Mutating a minibinder against an ABM domain-containing protein

The starting design is an 84-residue minibinder, and its target is an ABM domain-containing protein from Alteromonadales. All structures here are models, and every effect on binding comes from calculation rather than experiment.

Target sequence: MQVLELVTFKAKAGTSHEKIIELNELVMEKVKEFQGFIYRSLCYQSTNQSWIDVVYWQDEASAKLAQEQFMQSEVCQQLMSVIDVESTQLQHADILLSSCTQESEQSG

Starting binder sequence: SLEELKEEVKEEVREAIKKGVKKKRIRIPLPKEDGDDGGDEIGVVVDFQNKTLIPYMEPAFEFPSPEDPEFFSELLRDLREILQ

Predicted complex (target, then binder):
Amino acid sequence: MQVLELVTFKAKAGTSHEKIIELNELVMEKVKEFQGFIYRSLCYQSTNQSWIDVVYWQDEASAKLAQEQFMQSEVCQQLMSVIDVESTQLQHADILLSSCTQESEQSG
Amino acid sequence: SLEELKEEVKEEVREAIKKGVKKKRIRIPLPKEDGDDGGDEIGVVVDFQNKTLIPYMEPAFEFPSPEDPEFFSELLRDLREILQ
Repeated sequence: MQVLELVTFKAKAGTSHEKIIELNELVMEKVKEFQGFIYRSLCYQSTNQSWIDVVYWQDEASAKLAQEQFMQSEVCQQLMSVIDVESTQLQHADILLSSCTQESEQSG
Repeated sequence: SLEELKEEVKEEVREAIKKGVKKKRIRIPLPKEDGDDGGDEIGVVVDFQNKTLIPYMEPAFEFPSPEDPEFFSELLRDLREILQ
């Protein structure tokens, strides 16, 4: 079952919008290399000053393995320097319908 | 030892479940050759409501030993199983 990984977080005080985006461009290039990666979108919610990271994985095992691999990367350390880990929430959900994960071998 | 540390963390998580804790930050004091771990930390925030793990590290953290990354991965896997 393909899964959504939804992460919400706040940046540490004094961290610019530009810095979060720059680091997450590096994160994007790293995460795209992980087995089972499908899709990622980073969003910002100005009303709450919260960032929302949406990732789709081929299965939950891929998401879990990616988390382990990411913790060993230098990019992870850089990202952790600017996010408030206490504010961070992570959720997984089954993807039941999505236009972006629709892949057909017959259409292909 | 790393094995004793793993079992201590697992027991801490089991006790938190029994007490109905909703979210808990657990620091993982990896042994160093000189026995001092006072600078950099690695850890995990356990979200018992969502049954997810949010691993974290301090900005300048370095694993003390080459086997520590695998140990940390194994710990995460064991904790996920406990949360099921």

The binder's third strand runs across the site. Its Thr52 hydrogen-bonds to the backbone of target Leu90, Ile54 lies against target Thr88 through Leu90, and Tyr56 meets target Val85. Binder Ile42, Pro55, Met57 and Phe72 gather around target Met71. From the binder's second helix, Arg77 and Arg80 form salt bridges with target Glu68, while Arg25 on the first strand pairs with target Glu86. Each step mutates the binder and is compared with the reference, the best design up to that point.

Step 1. Relative to the starting design, Y56F makes the predicted interaction weaker. The third-strand ring touches target Val85 with or without its hydroxyl, so the contacts do not explain the loss. Tyr56 stays.

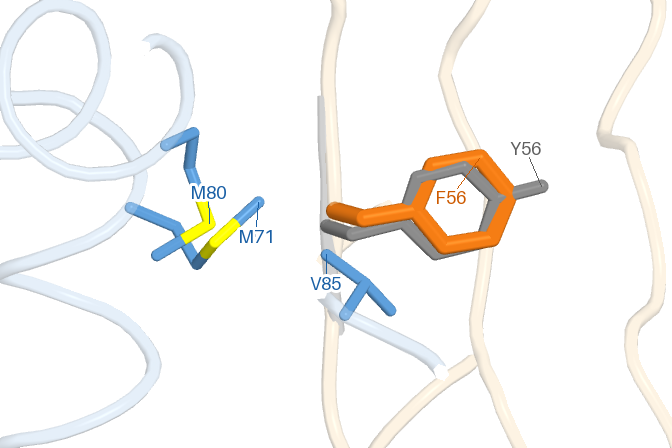
Y56F near target Met71, Met80 and Val85, with the old side chain in gray, the new one in orange and target residues in blue. Only one of the repeated predictions is pictured each time, with dashes for its possible hydrogen bonds; a bond that most other predictions lack is treated as absent in the text.

Step 2. One would expect the P55F+Y56F+M57L+R80N variant to bind far more weakly than the reference. The model cannot place it reliably on the target. Phenylalanine may be too bulky where Pro55 fits against target Gln67 and Met71, and a short, neutral asparagine cannot reproduce Arg80's salt bridge to target Glu68. The mutations are not separable, and all are dropped.

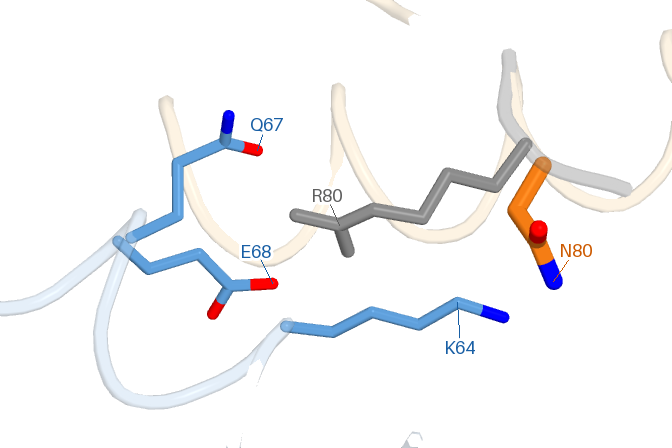
R80N, laid onto the earlier pose, near target Lys64, Gln67 and Glu68.

Step 3. Predicted binding after Y56F+A60G+F63Y+R80H is stronger. Phe63, in a binder loop, had no steady target contact, whereas Tyr63 forms a backbone hydrogen bond with target Gln77. His80 trades the salt bridge for a hydrogen bond to target Glu68, still reaching Gln67 and Lys64. Phe56 remains on target Val85, Gly60 makes no steady contact, and binder Met57 shifts from target Met71 to Met80. Since Y56F alone was unfavorable, the gain probably comes from somewhere among the other mutations. All four enter the reference.

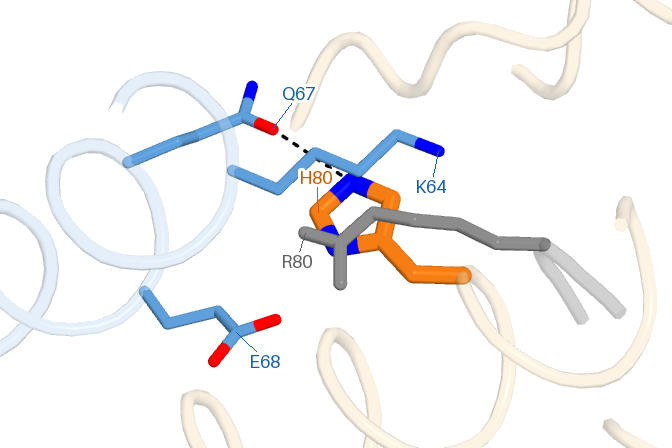
R80H beside target Lys64, Gln67 and Glu68.

Step 4. If G38D is made, the binder is predicted to bind better. This loop position has no steady target contact before or after. Elsewhere, binder Glu58 gains a salt bridge to target Lys12, Tyr63 hydrogen-bonds to the backbone of target Met71, and Pro69 meets target Gln72. Replacing a flexible glycine may restrain the loop and subtly reposition the binder. Asp38 is carried forward.

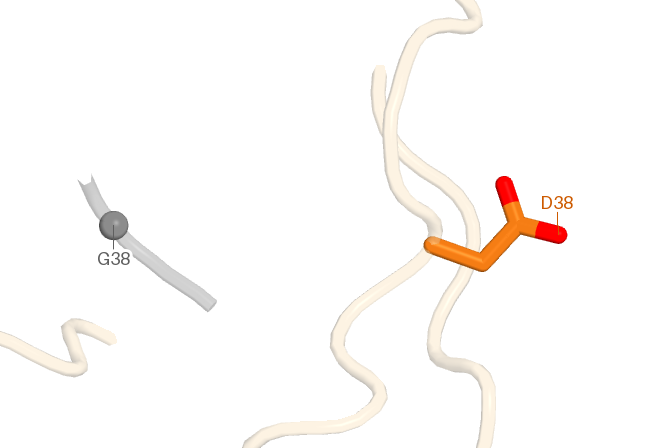
G38D, with the old binder laid onto the new pose and no target residue close enough to draw.

Step 5. Flagging D68H: the model suggests much looser binding than the reference. Neither side chain at this position in the binder's second helix contacts the target steadily, so the interface offers no explanation. Aspartate often stabilizes the beginning of a helix, and it might do so here. Asp68 stays.

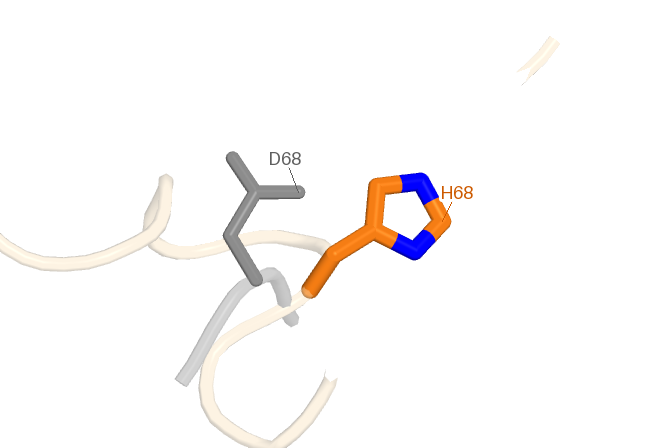
D68H, with no target residue close enough to draw.

Step 6. Relative to the reference, V44I makes the computed interaction neither clearly stronger nor weaker. Both residues are branched and hydrophobic, suiting the binder's second strand, and neither steadily touches the target. Binder Leu76 gains contact with target Gln67 as Pro55 loses it, and Pro69 leaves target Gln72. Val44 is retained.

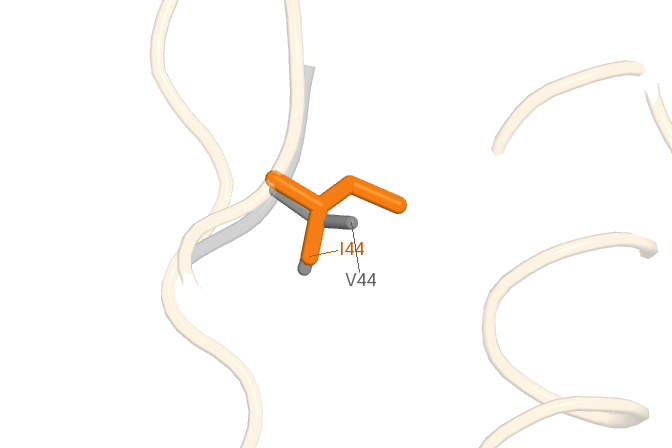
V44I, with no target residue near enough to show.

Step 7. One would expect D40V+P69K+D78E to bind about as tightly as the reference. Lys69 rests against target Gln72 as the proline did, while loop position 40 and helix position 78 remain out of contact. Binder Phe61 gains a backbone hydrogen bond with target Gln77, but Glu58 loses its bridge to target Lys12. Gains and losses may cancel, and the reference is unchanged.

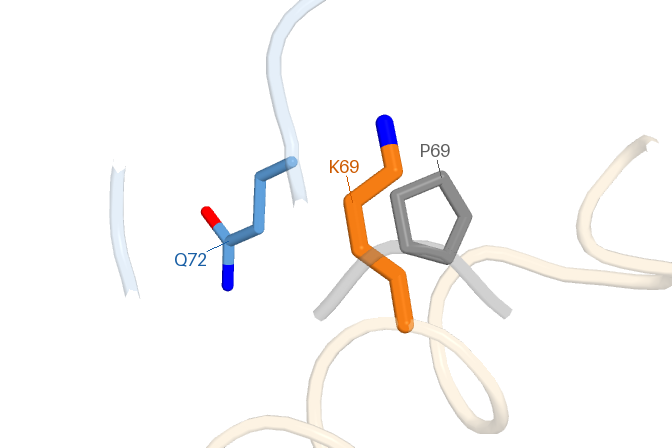
P69K next to target Gln72.

Step 8. Modelled binding after T52I+E58T+P59A+S73R is far weaker. No dependable arrangement of the complex emerges. Isoleucine lacks the hydroxyl that Thr52 can offer the backbone of target Leu90, and threonine cannot replace Glu58's charge opposite target Lys12. Ala59 alters the loop beside target Ser81, and arginine may crowd the spot where Ser73 hydrogen-bonds to target Glu68 and Gln72. Any of these could matter, and none is kept.

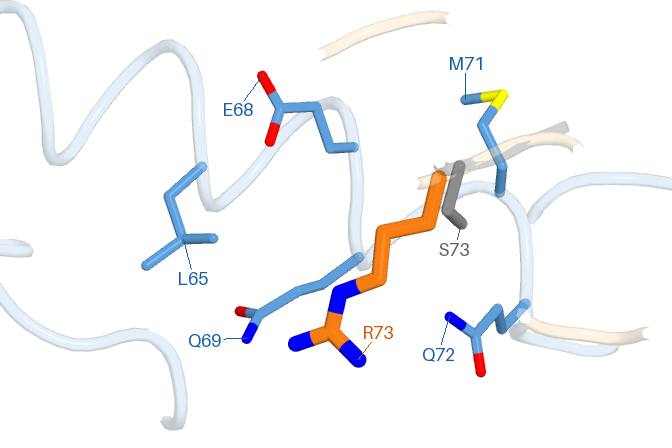
S73R, laid onto the earlier pose, near target Glu68, Met71 and Gln72.

Step 9. If L53M+P59L+S73I is made, the binder is expected to bind much worse. Met53 preserves the backbone hydrogen bond with target Gln67, and Leu59 extends from target Ser81 to Gln77 and Gln78. Ile73 presses against target Glu68 and Met71 but loses the serine's hydrogen bonds. The binder's Met57, Glu58 and Tyr63 also lose contacts. Added hydrophobic bulk seems a poor exchange for polar bonds here, and the variant is discarded.

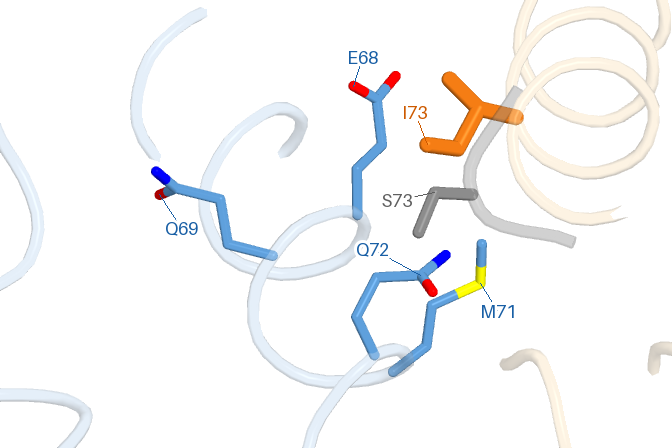
S73I among target Glu68, Gln69, Met71 and Gln72.

Step 10. Flagging L53F+I54F+P59V+H80Q: predicted to be far looser than the reference. Its placement on the target is uncertain. Two aromatic rings enter the third strand, where Leu53 bonds to target Gln67 and Ile54 fits against target Thr88 and Gln89, so crowding is plausible. The loop proline and His80's ring, which lay against target Lys64 and Glu68, disappear too, preventing a single attribution. The reference stands.

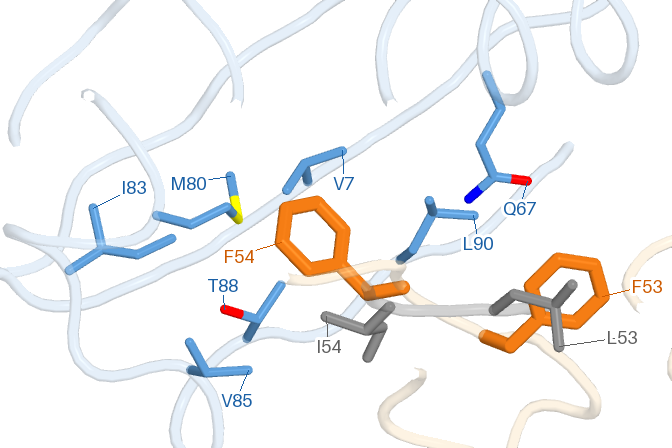
I54F and L53F with target residues including Gln67, Val85, Thr88 and Leu90.

Step 11. Relative to the reference, V45K+N50T+E58P makes the predicted interaction much weaker. Val45, on the second strand, made hydrophobic contact with target Val85. Lys45 instead hydrogen-bonds to the backbone of target Val85, Glu86 and Thr88, which may not repay the cost of partly burying a charge. Pro58 loses the bridge to target Lys12, and Thr50, like the asparagine, only grazes target Leu90 and Gln91. The set is dropped.

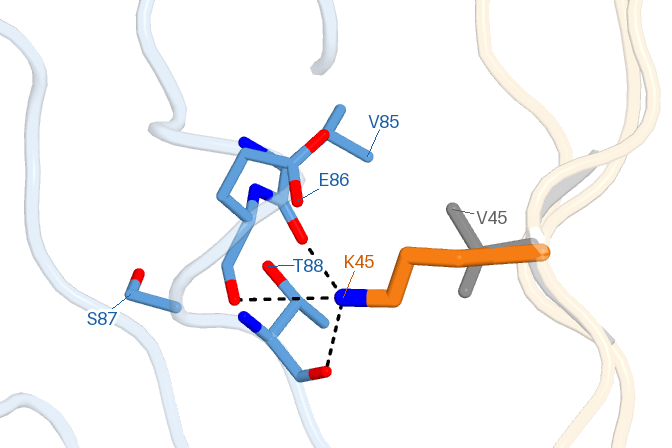
V45K beside target Val85, Glu86, Ser87 and Thr88.

Step 12. One would expect the D78E variant to bind more weakly than the reference. This second-helix position keeps its charge and still has no steady target contact. Nevertheless, binder Pro55, Glu58 and Pro69 lose contact with target Gln67, Lys12 and Gln72, respectively. The effect appears indirect, and the accompanying mutations may have offset it in step 7. Asp78 stays.

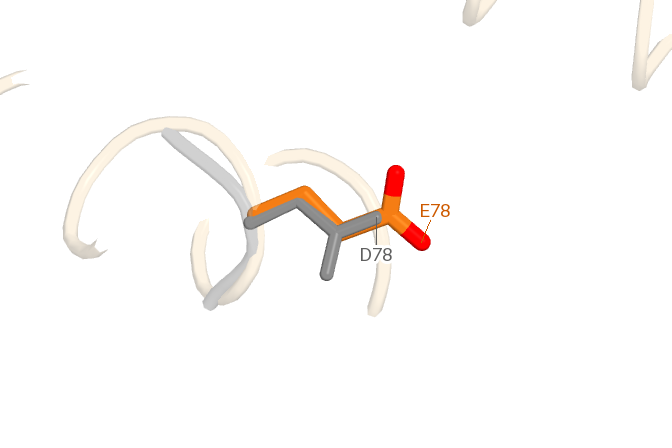
D78E, with no target residue close enough to draw.

Step 13. Computed binding after F56M+E58H+Y63F+E70A is far weaker. The model finds no convincing binding position. Met56 removes the ring against target Val85, His58 removes the negative charge facing target Lys12, and Phe63 lacks the hydroxyl that presumably bonds to the backbone of target Met71. Glu70 only brushed target Gln72, making its replacement a less obvious cause. None is carried forward.

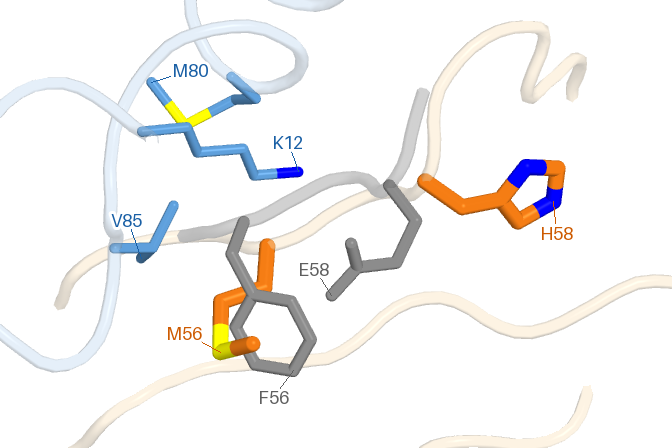
F56M and E58H near target Lys12, Met80 and Val85.

Step 14. If K23E+F56K+L76F is made, the binder is predicted to bind much worse. Its position on the target is again unresolved. Lys56 puts a charge where a ring met hydrophobic target Val85, and Phe76 may overfill the space Leu76 occupies against target Glu68 and Met71. Lys23 hardly touched target Thr88, but reversing its charge could repel nearby target Glu86. The reference is retained.

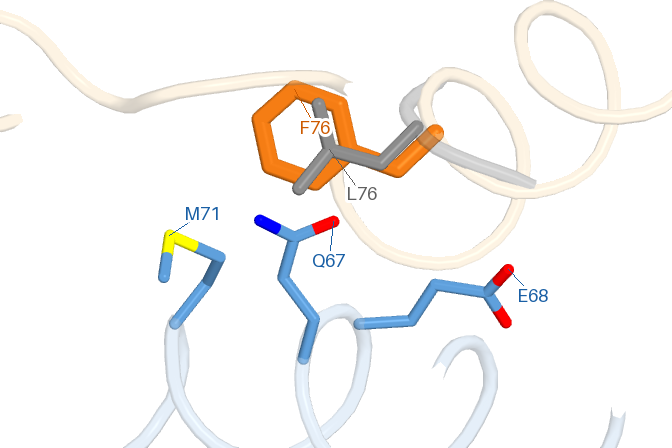
L76F, laid onto the earlier pose, near target Gln67, Glu68 and Met71.

Step 15. Flagging I17K+E62D+P69K: predicted to be tighter than the reference. Glu62 had no steady contact, but the shorter Asp62 hydrogen-bonds to target Gln77, as does the backbone of neighboring Phe61. Lys69 maintains contact with target Gln72, and Lys17, in the first helix, stays off the interface. Binder Ile54 regains target Leu90, while Glu58 and Pro59 lose target Lys12 and Ser81. Better anchoring of the loop at target Gln77 is a plausible reason, though no mutation is isolated. All three enter the reference.

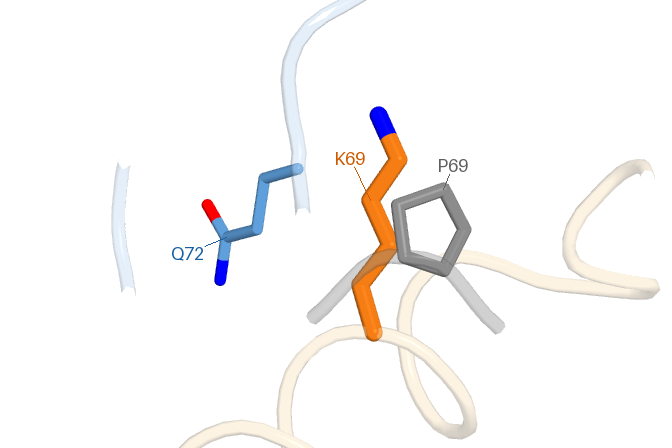
P69K beside target Gln72.

Step 16. Relative to the reference, I42V+P55S+F72M+R77H makes the modelled interaction weaker. The smaller Val42 scarcely reaches target Met71. Ser55 and Met72 still touch it, but Ser55 loses target Gln67. His77 replaces the salt bridge to target Glu68 with a hydrogen bond. A looser hydrophobic cluster and the lost charge pair could both contribute, and the mutations are dropped.

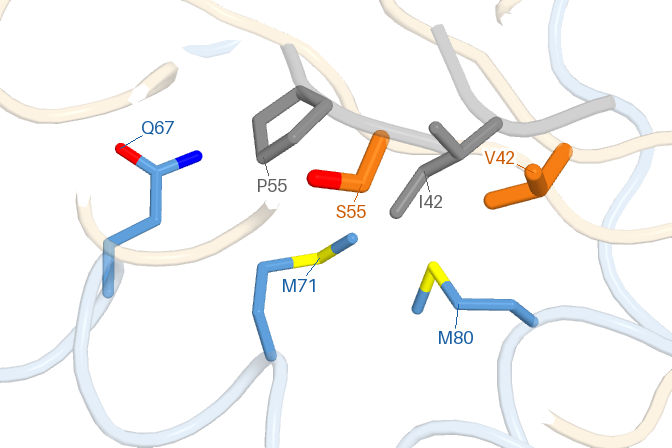
P55S and I42V near target Gln67, Met71 and Met80.

Step 17. One would expect D62K+Y63F+K69Q+H80M to bind far more weakly than the reference. No reliable complex is obtained. Lys62 replaces the short hydrogen-bond acceptor facing target Gln77, and Phe63 again lacks a hydroxyl for the backbone of target Met71. The side chains touching target Gln72 and Lys64 also change, so the cause remains uncertain. The reference stands.

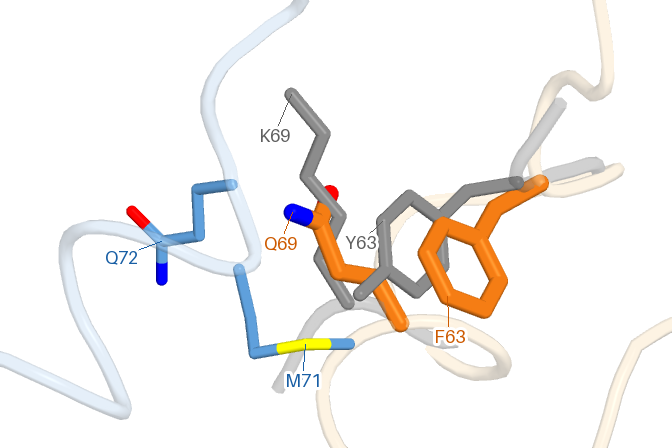
Y63F and K69Q near target Met71 and Gln72.

The best design is the one from step 15, carrying I17K+G38D+Y56F+A60G+E62D+F63Y+P69K+R80H. Its interface is modelled with confidence, and it is predicted to bind far better than the starting design.

Final binder sequence: SLEELKEEVKEEVREAKKKGVKKKRIRIPLPKEDGDDDGDEIGVVVDFQNKTLIPFMEPGFDYPSPEDKEFFSELLRDLHEILQ

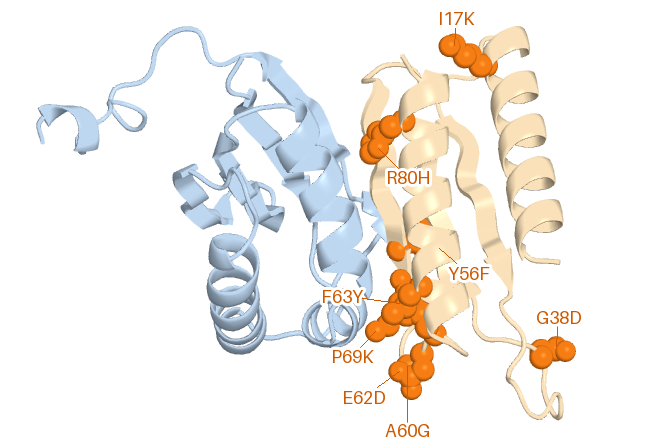
The final complex, with the target pale blue, the binder pale orange and side chains that differ from the start as orange spheres.

Against this target, the predictions favor a hydrophobic center with well-placed polar groups around it. Binder Ile42, Pro55 and Phe72 cover target Met71, Met57 reaches target Met80, Ile54 lies along target Thr88 through Leu90, and an aromatic ring at 56 meets target Val85. Around these, the favored binder residues are threonine at 52 for the backbone of target Leu90, aspartate at 62 for Gln77, tyrosine at 63 for the backbone of Met71, serine at 73 for Gln72 and histidine at 80 against Lys64. Binder Arg25 and Arg77 supply positive charges for target Glu86 and Glu68, whereas the bridge to target Lys12 appears dispensable.

The predictions disfavor extra aromatic bulk at binder positions 53 to 55 and 76, large side chains at 73, lysine facing target Val85, and loss of the Tyr63 hydroxyl, although each was tested only alongside other mutations. Single mutations show that positions outside the interface also count, with aspartate favored at binder positions 38, 68 and 78.